# Designing a minibinder for a thioredoxin domain-containing protein

The target is a thioredoxin domain-containing protein from Bacteria candidate phyla.

Target sequence: MLLFFYGEECPHCHRMMPLLDRLEAEHSVKFQRLETWHNAENARKLKEYDPGGEKCGGVPFFFNINTQAFVCGEVAYEDLLPLIGDAEEADA

Starting minibinder: GIDDEELIKRFPKNLKKIIKNMKKVFKELGLEDVEEIAEYLKKNFKGPFEDHPDEIEEAIRDVLENDDDDDDG

All structures and binding outcomes here are computed predictions; none comes from an assay.

## The two helices and target W37

One would expect the D4→N, F11→Q, N21→G, V25→I mutant to bind more weakly than the starting design. All four substitutions sit in binder helix 1. The model cannot place either version reliably on the target, so no contacts explain the drop.

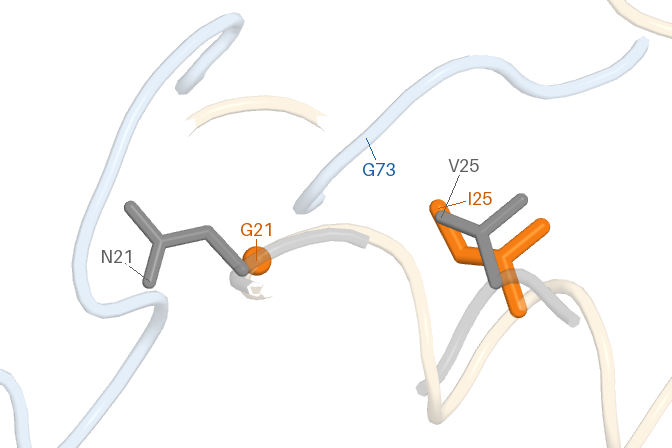
V25→I and N21→G near target G73, with the old binder overlaid on the new pose (old side chains gray, new orange, target blue). Only one of the repeated predictions is pictured each time, with dashes for its possible hydrogen bonds; only those that persist from model to model count as bonds in the text.

Against the target, the M22→F, P48→Q form is predicted to perform far better than the starting design, and it becomes the best design so far. The binder now has a well-defined position. F22 in helix 1 rests against target W37 and A43, while Q48 in helix 2 meets C10 and H12 and hydrogen-bonds to the V59 backbone. An aromatic ring suits a tryptophan neighbor, and removing proline may help the helix, but the credit cannot be divided.

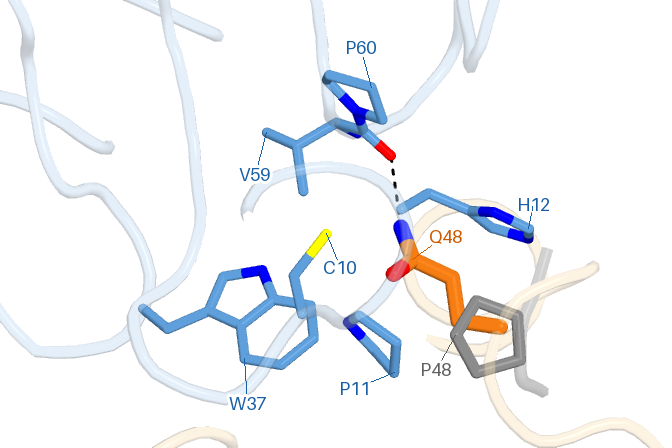
P48→Q with target C10, P11, H12, W37 and V59.

The F11→N, N21→Y, F45→L, G47→L mutant, modelled with the target, is seemingly a far weaker binder, with no dependable placement. In the best design so far, binder F11 and F45 both touch target W37, N21 hydrogen-bonds to the backbone of T36, W37 and A40, and the G47 backbone bonds to H12. Losing two rings and a compact amide around W37 plausibly removes the anchor.

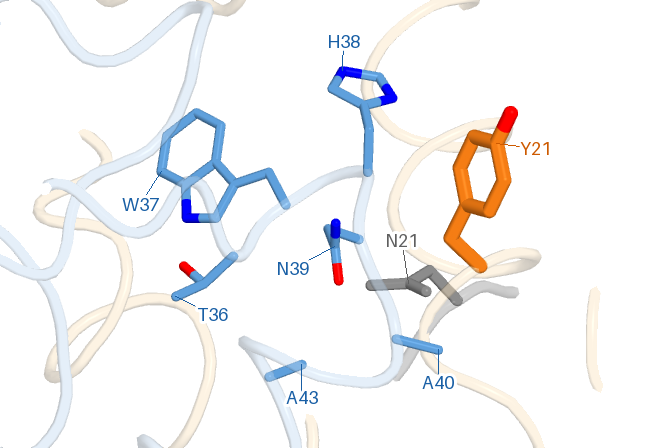
N21→Y overlaid on the earlier pose, beside target T36, W37, H38 and A40.

I8→L, F22→R, N44→Q and Q48→V in the binder: likely a far poorer binder, again without a settled position. I8 has no consistent contact to lose, while N44 bonds to target W37 and G57. I suspect the charge replacing F22's ring, or valine's inability to make Q48's hydrogen bond, though neither is isolated.

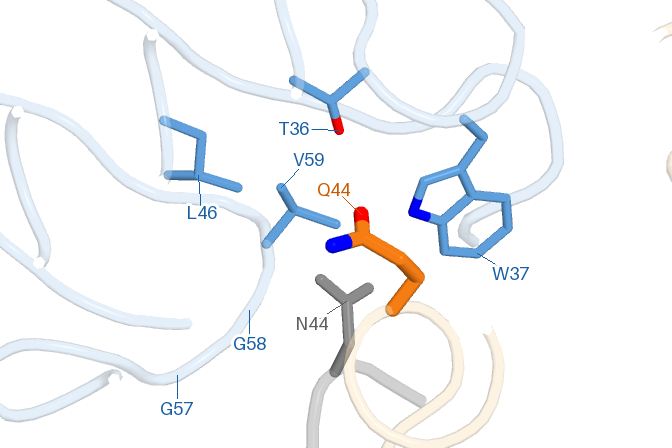
N44→Q with target W37, G57 and G58.

## Target R44, K47 and H12

Here's my read on K17→M with L29→V: probably no real difference in affinity, so neither is kept. Both lie in helix 1. M17 grazes target H38, where lysine has no lasting contact. The shorter V29 only brushes R44, whereas leucine lies against both R44 and K47. That greasy contact may matter little, or shifts elsewhere may offset it.

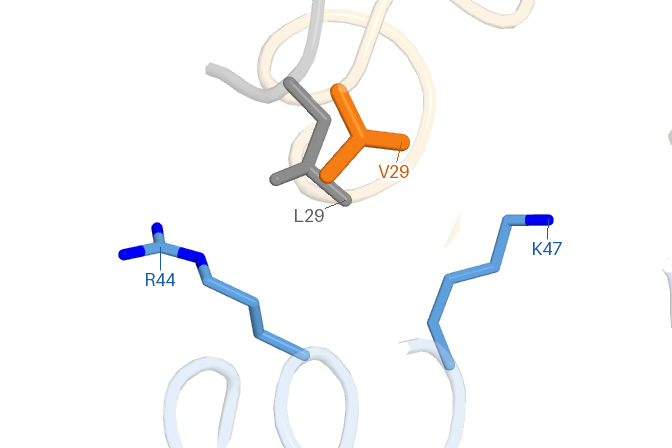
L29→V with target R44 and K47.

One would expect the N44→Q, G47→Y mutant to bind more tightly than the best design so far, and both substitutions carry forward. Binder Q44 gives up asparagine's hydrogen bond to target W37 but keeps the backbone bond to G57 and the contact with G58. Y47 trades glycine's backbone bond to H12 for contact with that histidine. The added ring and better helix-forming residues may outweigh the lost bonds, which include Q48's to target V59.

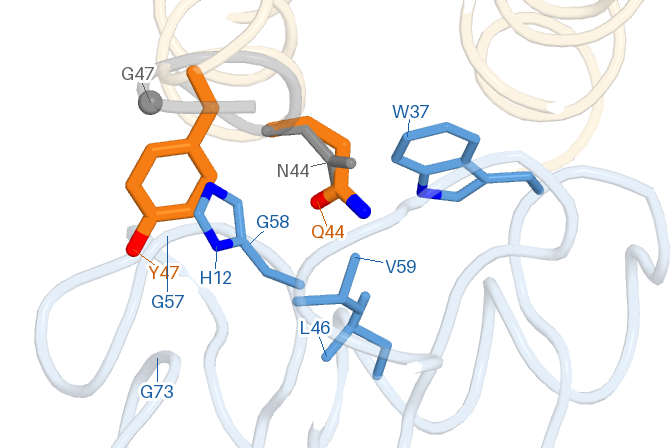
N44→Q and G47→Y with target H12, W37, G57 and G58.

The I2→L, P12→L, L29→E, K46→R form is predicted to perform better against the target, and all four are kept. Binder E29 still touches target R44 and adds a salt bridge to K47, while V25 also reaches K47. An acid suits this basic patch. Positions 2, 12 and 46 make no persistent contacts before or after, though replacing proline could steady helix 1.

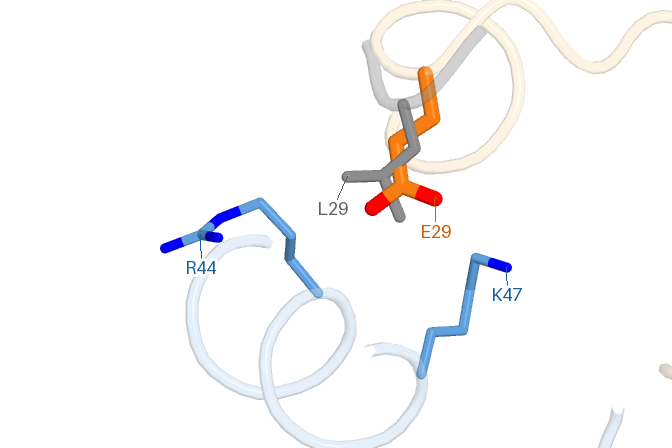
L29→E with target R44 and K47.

Modelled in complex, the V25→T, F26→Q, E29→Q, Q48→E mutant is seemingly a weaker binder. Binder Q26 gains a hydrogen bond to target K47, but T25 loses that lysine and neutral Q29 cannot form the salt bridge. In the best design so far, Q48 bonds to the H12 and V59 backbones; E48 only skims the area. Glutamate lacks glutamine's donor group, which may contribute.

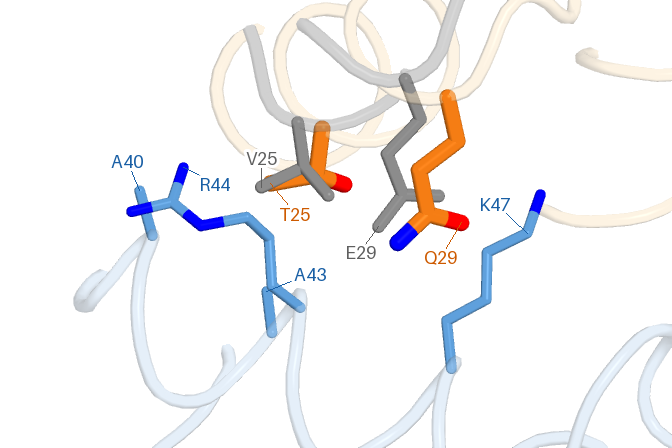
V25→T and E29→Q with target A40, A43, R44 and K47.

## The binder's loops and the target's glycine loop

G1→S and E32→D in the binder: likely a better binder, and this becomes the best design so far. Both are loop positions without regular target contact, and the one change at the interface is that binder Y47 leaves target G73. The contacts don't explain the gain.

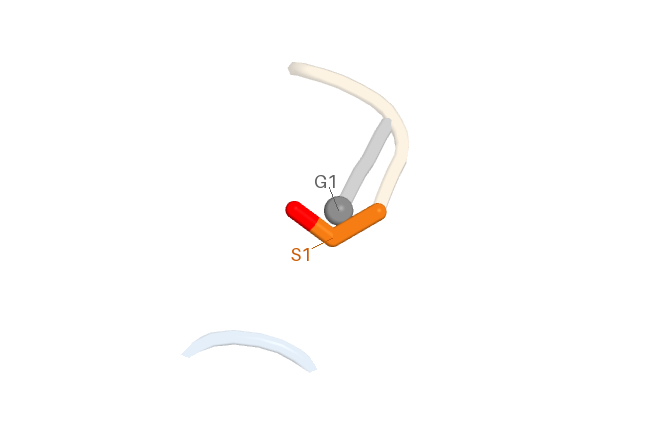
G1→S, with no target residue close enough to draw.

My read on D4→E with Q44→R: probably a large loss in affinity. In helix 1, E4 keeps aspartate's contact with target P11 and its salt bridge to R15. Binder R44 spreads beyond G58 onto L46 and G57, while N21 loses its close fit against W37 and K43 its bond to the G53 backbone. A long, charged side chain may push its neighbors out of place.

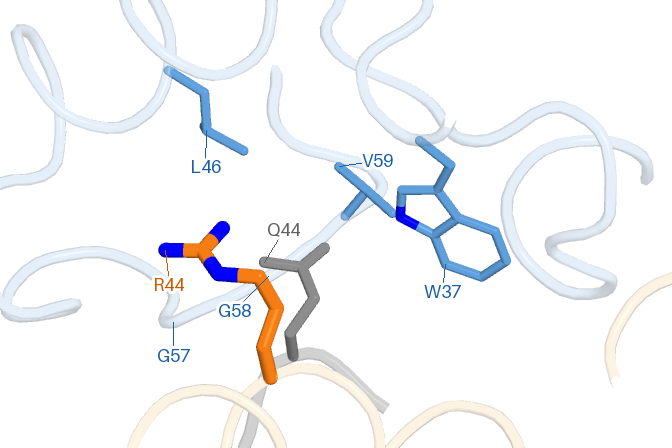
Q44→R with target L46, G57 and G58.

One would expect the D4→E, Q44→Y mutant to bind far more weakly than the best design so far. Binder Y44 adds hydrogen bonds to target T36 and W37 and leans on L46. However, E4 lacks the R15 salt bridge, F11 leaves E9, and N21 again fits less closely against W37. Extra contacts at one position need not help overall. Bulk at 44 is a reasonable suspect, but both mutants also carry D4→E.

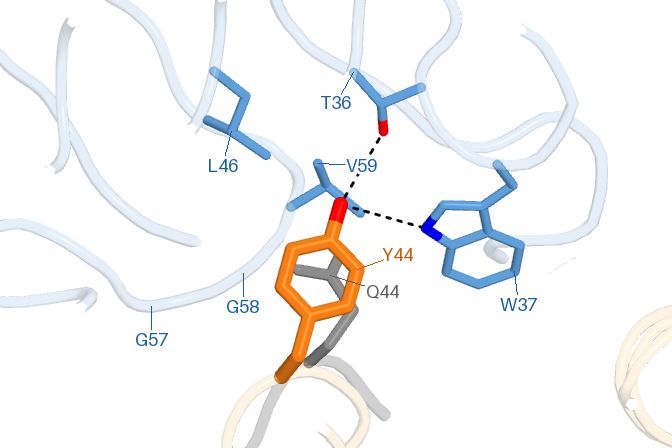
Q44→Y with target T36, W37, L46 and G58.

## The rim of the interface and binder position 46

Against the target, the F26→I, Y40→F form is predicted to perform far worse. Binder I26 still touches target K47, but F40 in helix 2, lacking tyrosine's hydroxyl, no longer does. Y47 gains contacts with G73 and E74 as D4 leaves P11 and N21 loosens against W37 and A40. This suggests the whole binder shifts when the rings beside K47 change.

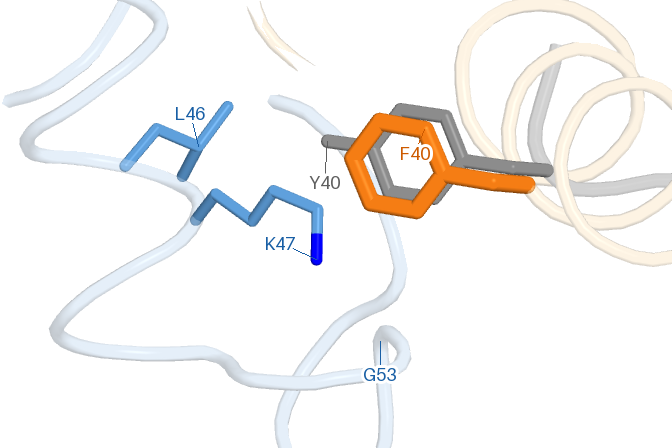
Y40→F with target L46, K47 and G53.

The Q44→T, R46→Q mutant is seemingly a weaker binder in the modelled complex. Binder T44 keeps the G58 contact and bonds to the target's G57 backbone. In the best design so far, R46 lightly brushes target C56 through V59 and C72; Q46 has no stable contact. D4 and N21 also loosen. Arginine's reach may help, although threonine's poor helix preference could also be responsible.

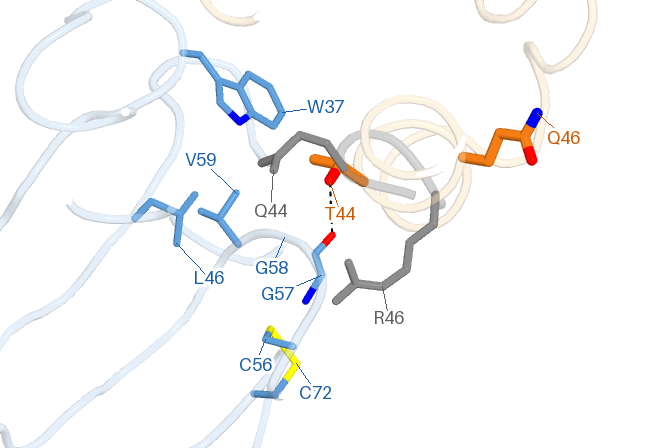
Q44→T and R46→Q with target C56, G57, G58, V59 and C72.

F11→Y and R46→H in the binder: likely a poorer binder. Y11 touches target E9 and W37 just as phenylalanine does, while H46 loses arginine's light contacts and D4 leaves P11. That points tentatively to position 46, though the added hydroxyl could carry a cost of its own.

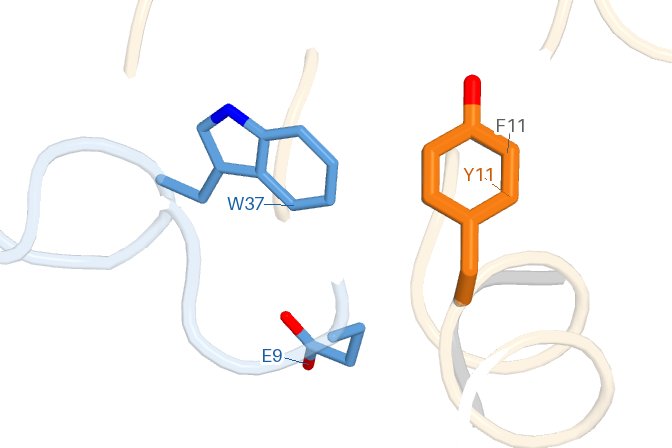
F11→Y with target E9 and W37.

Here's my read on L7→I, F26→Y, Q44→N and R46→T: probably a large loss in affinity. Binder I7 retains target E9, P11 and H14, Y26 retains K47, and N44 bonds to the V59 backbone. But T46 makes no lasting contact, V25 and Y40 both leave K47, and D4 leaves P11. Small changes may add up to a poorer fit, with asparagine and threonine possibly weakening helix 2.

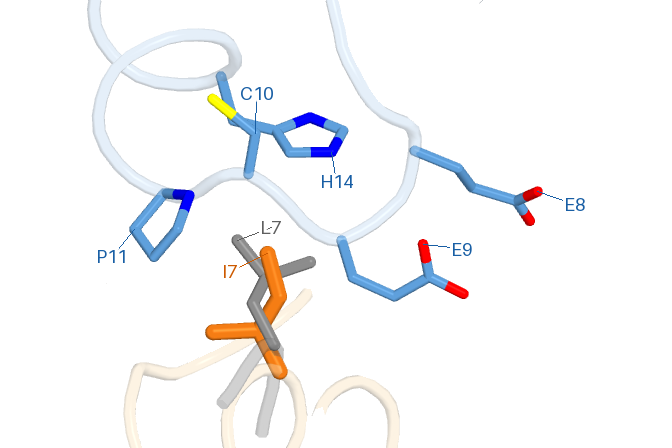
L7→I with target E9, P11 and H14.

One would expect the E29→L, R46→K mutant to bind more weakly than the best design so far. Both substitutions restore starting residues. Binder L29 lies against target R44 and K47 without a salt bridge, K46 lacks arginine's light contacts, and D4, N21 and V25 each lose some contact. This supports the value of E29 and R46 as a pair, without separating them.

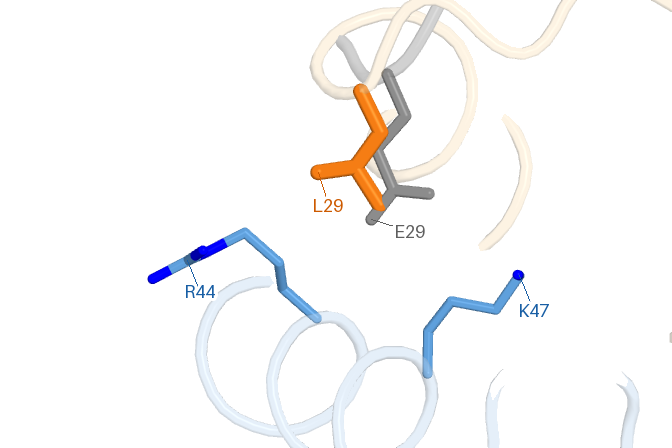
E29→L with target R44 and K47.

## What this target wants from a binder

The best design overall carries G1→S, I2→L, P12→L, M22→F, L29→E, E32→D, N44→Q, K46→R, G47→Y and P48→Q. It is predicted to bind far better than the start, with a confidently modelled interface.

Final sequence: SLDDEELIKRFLKNLKKIIKNFKKVFKEEGLDDVEEIAEYLKKQFRYQFEDHPDEIEEAIRDVLENDDDDDDG

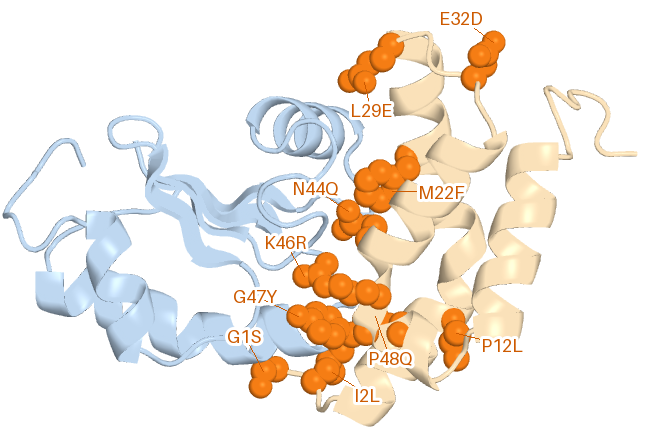
The final complex, with the target pale blue, the binder pale orange and side chains that differ from the start as orange spheres.

The predictions favor a hydrophobic cluster around target W37, supplied by binder F11, I18, F22 and F45. Beside it, the small amide of binder N21 bonds to the target's backbone. Target K47 is best met by binder V25, the rings of F26 and Y40, and an acid at 29. At the other end of helix 1, binder D4 pairs with target R15, L7 covers P11 and H14, and N14 bonds to E9.

In helix 2, the models favor K43 and a medium-sized Q44 along the target's glycine loop, arginine at 46, and tyrosine at 47 against target H12. Binder Q48 arrives with the large early gain, though it is not among the final design's firm contacts.

The predictions argue against stripping the rings around target W37, putting bulk at binder positions 21 or 44, neutralizing E29, or replacing R46. Because every mutant combines substitutions, these preferences remain inferences.